Nanobody substitutions against a Massilia phage tail assembly protein

A phenylalanine, its ring set on a helix between a glutamine and an alanine, is a landmark of the target, a phage tail assembly protein from Massilia (the sequence may be a single domain). The binder is a 120-residue nanobody. All structures and outcomes here come from computation, and no affinity has been measured.

Target sequence: MAKTSNVKMSADGSAADITLTKPLNIDGTNVGALRMREPTVDDQLVHDLTNGSDAAREVEFMAKLCGLAPSNLRAMGLRDYRRVQEAFQLFID

Starting nanobody: EVQLVESGGGLVQPGGSLRLSCAASGFSFFFFTRAWFRQAPGKEREFVAESSASGSTDYGASVVGRFTMSRDDSKNTVYLQMNSLRAEDTAVYYCAARMALGNPGSYQYWGQGTLVTVSS

Predicted starting complex, target first:
């Protein structure tokens, strides 16, 4: 269950903190870190994507967990997006 | 704990058929790409087939036309129907899963494998 030091589970296990390599602009504010909440069974079961490729649906799912719009994650570099994927894996591993 | 478990391997004669199954437990893989790989002794692991969550399939050149992959998301299970088996299909077969975005060849979850032996 080893993950990089750039992705860390919170002390109570309810969230994962993600350190970004490049700031992400969210509504005019540059942020250097994201926080992903623990996904629930409901998040998986009530995954309602009306359109899009598998990748687009994944981004929508990840954005919801981070409290962000999909467009915020779509602007992210793939190196940082891999860290988002790693954070998700902490909760299912 | 997330686990992928293959079954259905065995000994079969050339020209025969086998159906492999891979059941996932501990997590629903409904939006994951599921795949099969194989590794013969002394060889590198070889891509066999993949199925996207939306149902798109792709096959390795050595098996196209002979193998068919399908998925049953209600059972969290994928299948590999292997027809017209040849000696070169002898290998340990692994199922795998990955998220859709990123490096297409980078799978995060793997089963322990099931042995398929094709010999007369």
């Amino acid at each position: 269950m080893a993950k990089t030091s750039n992705v860390k589970m919170s002390a109570d296990g309810s969230a994962a903190d993600i350190t970004l390599t490049k700031p992400l602009n969210i509504d005019g504010t540059n942020v250097g870190a994201l926080r992903m909440r623990e996904p629930t069974v409901d998040d998986q079961l009530v995954h309602d994507l009306t359109n899009g490729s598998d990748a687009a649906r994944e981004v929508e799912f990840m954005a919801k967990l981070c409290g962000l719009a999909p467009s915020n994650l779509r602007a992210m570099g793939l190196r940082d997006y891999r860290r988002v994927q790693e954070a998700f894996q902490l909760f299912i591993d | 704990e997330v686990q992928l478990v293959e079954s259905g391997g065995g000994l079969v004669q050339p020209g025969g058929s086998l159906r492999l199954s891979c059941a996932a437990s501990g997590f629903s893989f409904f939006f994951f790409t599921r795949a099969w790989f194989r590794q013969a002794p002394g060889k590198e692991r070889e891509f066999v087939a993949e199925s996207s969550a939306s149902g798109s399939t792709d096959y390795g050149a050595s098996v196209v036309g002979r193998f068919t992959m399908s998925r049953d998301d209600s059972k969290n299970t994928v299948y590999l129907q292997m027809n017209s088996l040849r000696a070169e299909d002898t290998a340990v077969y692994y199922c795998a899963a990955r998220m859709a975005l990123g490096n297409p060849g980078s799978y995060q979850y793997w089963g322990q494998g099931t042995l398929v032996t094709v010999s007369s």

Numbering is sequential along each chain, with no antibody scheme. Substitutions are always in the nanobody, whose binding loops are CDR1, CDR2 and CDR3. Each candidate is compared with the working design, the best so far. Initially that is the starting nanobody, which cannot be placed reliably on the target.

1. Is F29I with A53S predicted to enhance affinity, reduce it, or be neutral? It is predicted to be about neutral. A CDR1 ring becomes a branched aliphatic chain and CDR2 gains a hydroxyl, but the nanobody's placement stays uncertain. The working design is unchanged.

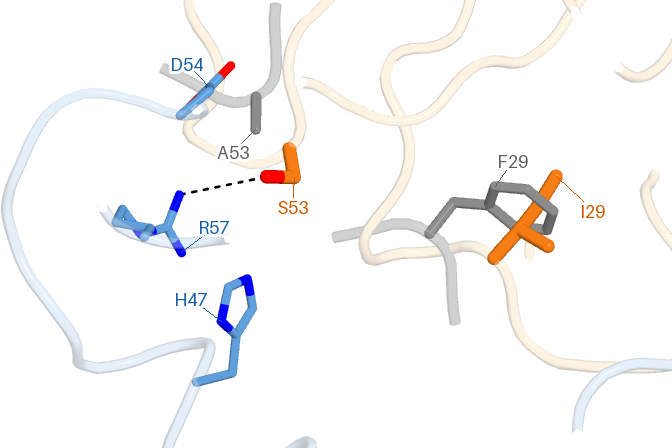
Close-up of A53S and F29I near target H47, D54 and R57, with old side chains gray, new ones orange and target residues blue. These views use one predicted model apiece and draw its polar contacts as dashes; a bond that most other predictions lack is treated as absent in the text.

2. How do F29I and G102D together affect the bound state? Its predicted stability is essentially unaltered. Alongside the CDR1 change, a flexible CDR3 glycine becomes an acidic residue. No dependable binding mode emerges, and the pair is set aside.

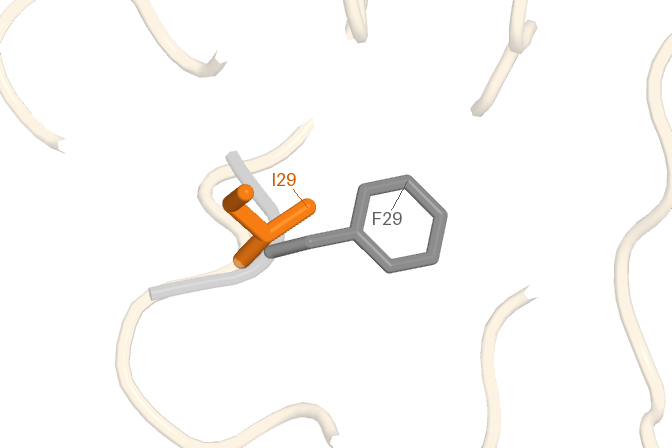
Close-up of F29I, with no target residue near enough to draw.

3. Suppose F31I and A100R are introduced: what happens to binding? Predicted binding decreases. CDR1 loses a ring, while CDR3 trades a methyl group for a long, positive side chain. Neither model is secure enough for contacts to explain the drop, and the pair is discarded.

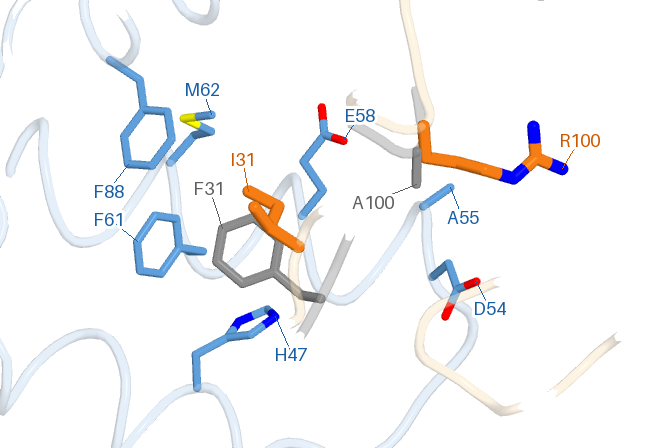
Close-up of F31I and A100R with target residues including H47, D54, E58 and F88.

4. How should S54Y with N103A be classified? The pair is predicted to reduce affinity. It puts a bulky phenol in CDR2 and removes an amide from CDR3. With the pose unresolved, neither change can be singled out, and neither is kept.

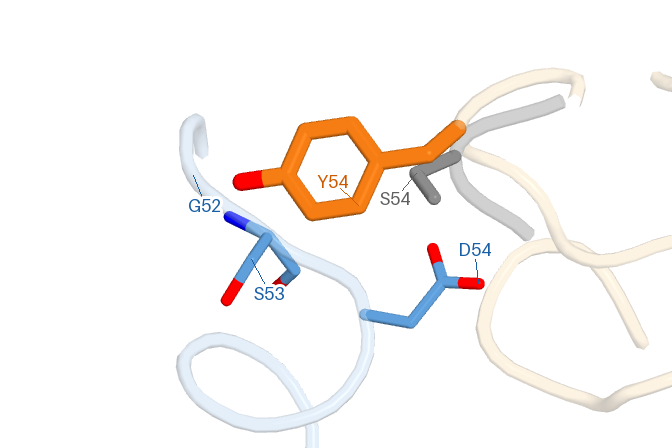
Close-up of S54Y near target G52, S53 and D54, with the old binder laid onto the new pose.

5. What is the impact of F31I and Y109E on the complex? The modelled complex is destabilised. Two aromatic residues go, one from CDR1 and one from CDR3, where a negative charge takes its place. Both candidates containing F31I have fared worse, though it has a partner each time. The working design stands.

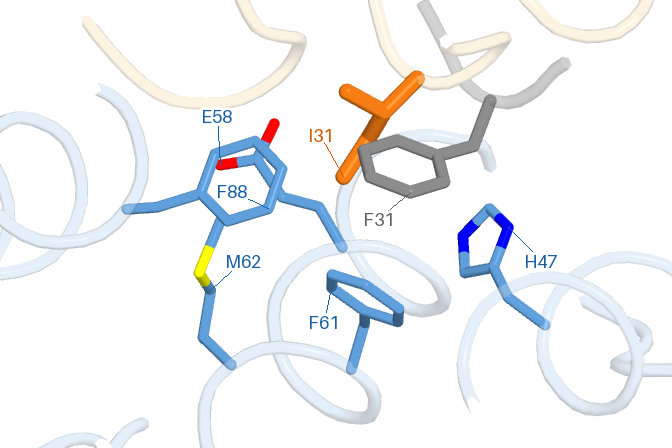
Close-up of F31I with target H47, E58, F61, M62 and F88.

6. If F27L and F30L are made, what happens to binding? It is expected to weaken. Leucine keeps both CDR1 positions hydrophobic but lacks a flat ring face. Shape may therefore matter, although there are no trustworthy contacts to confirm it. Both phenylalanines stay.

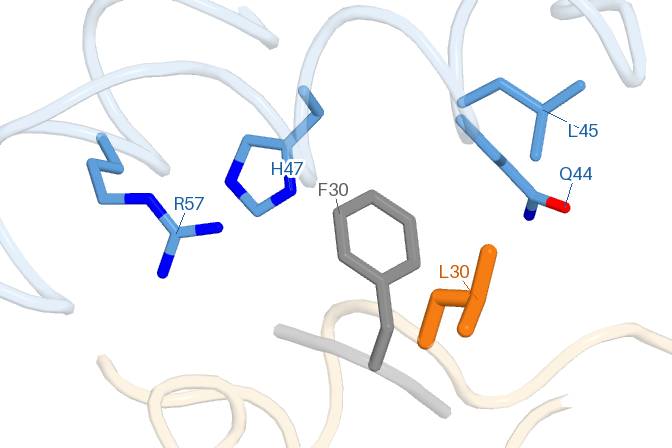
Close-up of F30L with target Q44, L45, H47 and R57.

7. Is M99V predicted to be affinity-enhancing, affinity-reducing or neutral? Affinity-reducing, by the prediction. This lone CDR3 change swaps a long, flexible side chain for a short, branched one. Lost reach is a possible cause, but the pose remains uncertain. Methionine is retained.

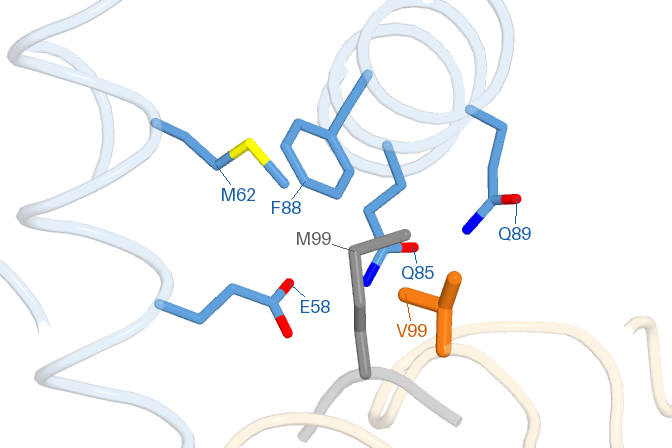
Close-up of M99V with target E58, M62, Q85, F88 and Q89.

8. How do F27N and F32Y bear on the bound state? The modelled bound state is about as stable as before. Both make CDR1 more polar, one replacing a ring with an amide and the other adding a hydroxyl to a ring. The nanobody still finds no settled position, and neither is adopted.

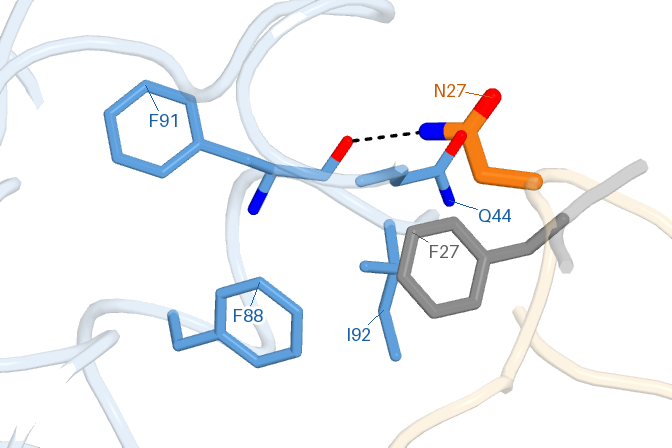
Close-up of F27N with target Q44, F88, F91 and I92.

9. What does introducing M99K do to binding? Computed binding falls. Lysine is roughly as long as methionine but ends in a charge, so length alone seems insufficient at this CDR3 position. No reliable pose is available to test that reading, and the candidate is dropped.

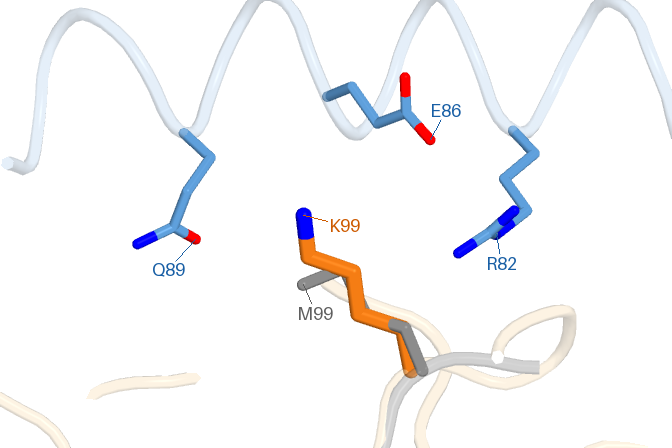
Close-up of M99K near target R82, E86 and Q89, with the old binder laid onto the new pose.

10. Which way does M99T with L101N move affinity, if at all? Predicted affinity goes down. Two hydrophobic CDR3 residues become smaller or more polar ones, plausibly leaving less surface to bury. Their effects cannot be separated or traced to contacts, and the working design stays.

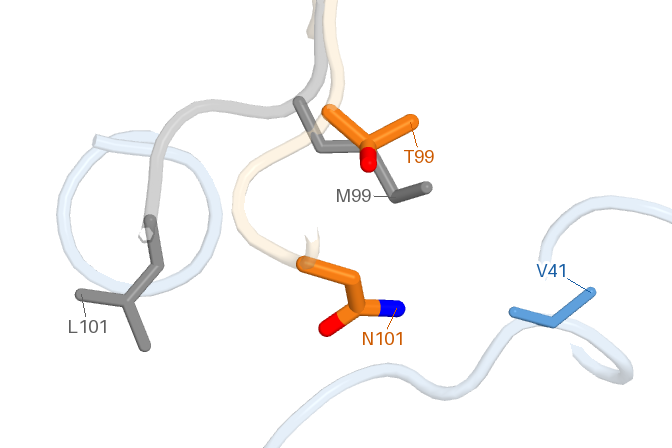
Close-up of L101N and M99T with target V41, the old binder laid onto the new pose.

11. How would you describe the effect of F30L and S54I on the bound state? It is predicted to be destabilised. CDR1 loses a ring and CDR2 exchanges a hydroxyl for a hydrophobic branch, with placement still unresolved. F30L has now appeared in two poorer candidates, never alone. The pair is not kept.

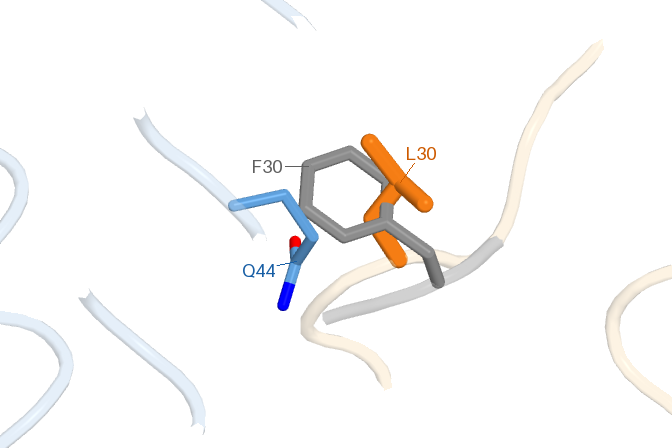
Close-up of F30L near target Q44, with the old binder laid onto the new pose.

12. With S54Q introduced, what happens to binding? Predicted binding stays roughly put. Glutamine lengthens this CDR2 side chain while keeping it polar, and appears tolerated, but it yields no convincing pose. Serine remains.

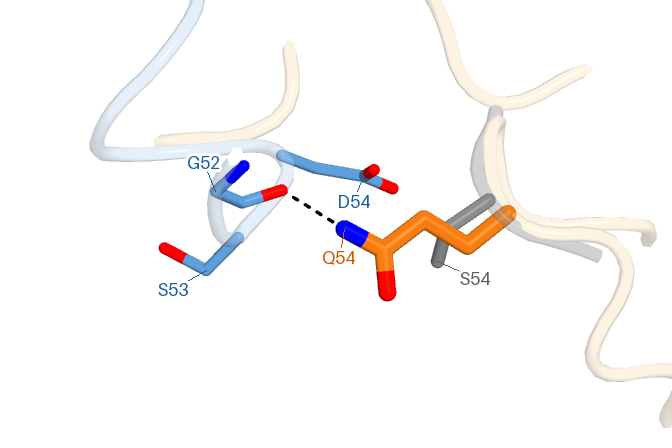
Close-up of S54Q with target G52, S53 and D54.

13. How should F29I with M99F be classified? It is predicted to enhance affinity by a large margin. A credible pose now appears, in which the nanobody's F99, in CDR3, rests against target E58, M62, Q85, F88 and Q89. I29, in CDR1, makes no consistent contact. A broad, rigid ring plausibly suits the target's methionine and phenylalanine and the carbon stems of their polar neighbours better than methionine, valine, lysine or threonine does. The contacts point toward F99, but neither substitution is tested alone, so the gain belongs to the pair. This becomes the working design.

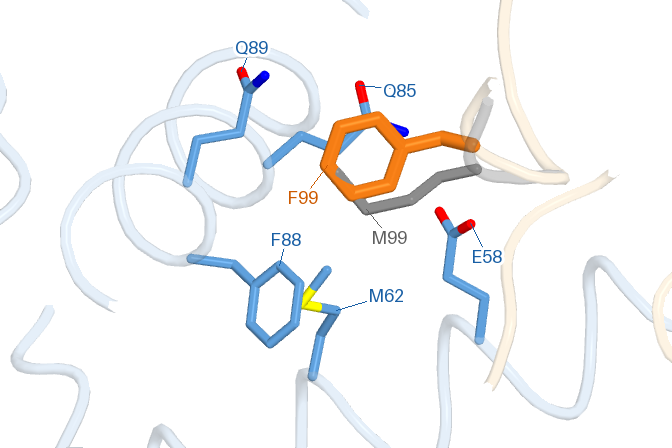
Close-up of M99F with target E58, M62, Q85, F88 and Q89.

14. What impact does F32P have on the bound state? The modelled bound state is stabilised. In CDR1, F32 lies against target F88 and I92, whereas P32 meets target D54. The nanobody's F31 gives up target H47 and takes on I92, and its A100 reaches target A55. Meanwhile its V2 leaves I92, and its S28 loses a hydrogen bond to target Q44. Proline restricts the backbone, so it may reseat the loop in a way that outweighs these losses, with F31 covering for the missing ring. F32P is carried forward.

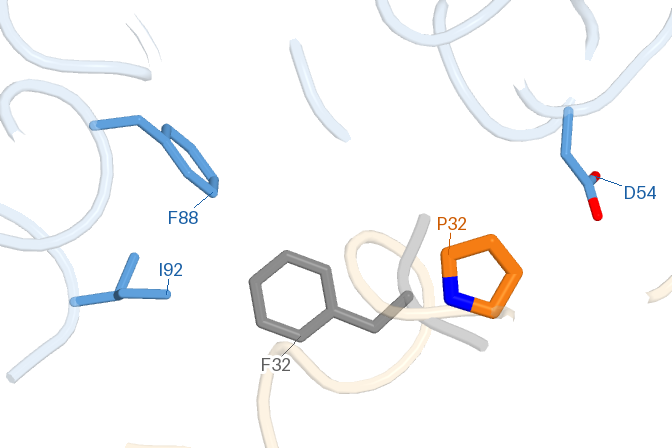
Close-up of F32P with target D54, F88 and I92.

15. Suppose F30I and S106L are made: how does binding respond? Predicted binding decreases. F30, in CDR1, spans target Q44, H47, F61 and F88, and isoleucine keeps all but Q44, which the nanobody's F27 picks up. Position 106, in CDR3, only grazes target R82 as either serine or leucine, and the nanobody's A100 loses target A55. Isoleucine probably fills this ring-lined patch less well, consistent with the poorer F30L candidates, but S106L may share the blame. Neither is kept.

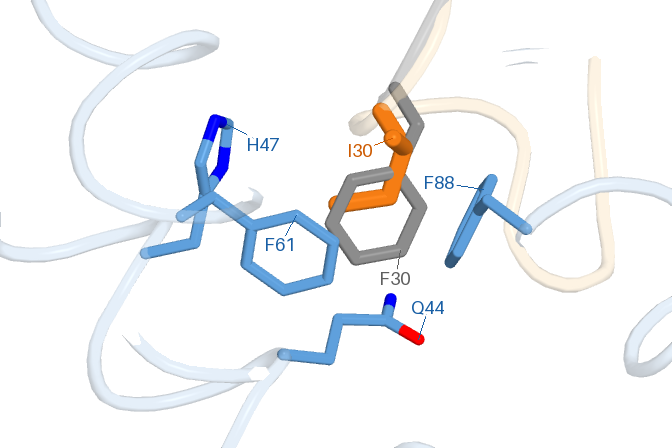
Close-up of F30I with target Q44, H47, F61 and F88.

16. Is T33I with A53S predicted to enhance affinity, reduce it, or be neutral? It is predicted to enhance it. In CDR1, T33 has no lasting contact, while I33 presses against target D54. In CDR2, S53 keeps alanine's backbone hydrogen bond to D54 and adds a side-chain one, as suits a hydroxyl facing a carboxylate. The nanobody's I29 also gains target H47. A53S brought no gain alongside F29I in candidate 1, so any benefit may depend on an established pose. The credit cannot be divided, and both substitutions are carried forward.

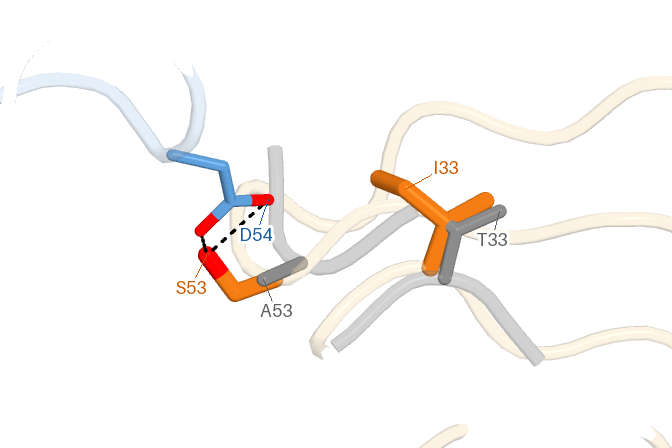
Close-up of A53S and T33I with target D54.

The best design overall carries F29I, F32P, T33I, A53S and M99F. Its predicted binding is far better than the starting nanobody's, and its modelled interface is moderately confident.

Final nanobody: EVQLVESGGGLVQPGGSLRLSCAASGFSIFFPIRAWFRQAPGKEREFVAESSSSGSTDYGASVVGRFTMSRDDSKNTVYLQMNSLRAEDTAVYYCAARFALGNPGSYQYWGQGTLVTVSS

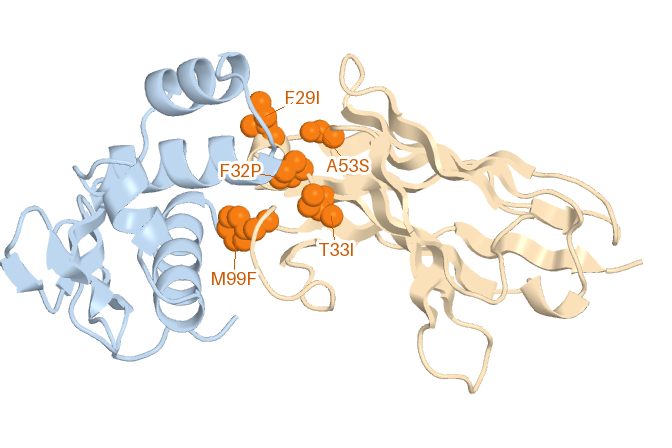
The whole final complex, with the target pale blue, the binder pale orange and side chains that differ from the start as orange spheres.

On this mostly helical site, the predictions favor two aromatic anchors that share target F88: the nanobody's F99, reaching toward M62, and its F30, against H47 and F61. Around them, they favor rings at nanobody positions 27 and 31 to cover target I92, and I29 along target Q44, H47 and D48. Target D54 suits a hydroxyl donor at nanobody position 53, with P32 and I33 packed beside it. In CDR3, small A100 and hydrophobic L101 cover target A55 and make backbone hydrogen bonds to E58 and Q85 respectively, while Y109 packs against and hydrogen-bonds to target D93, in a loop.

The predictions disfavor short, polar or charged residues at nanobody position 99. Less certainly, since these changes come only in pairs, they argue against aliphatic replacements at 30 and 31, bulky hydrophobic residues at 54, and charges at 100 or 109. Rings are not favored everywhere, since position 32 does better with proline than with phenylalanine.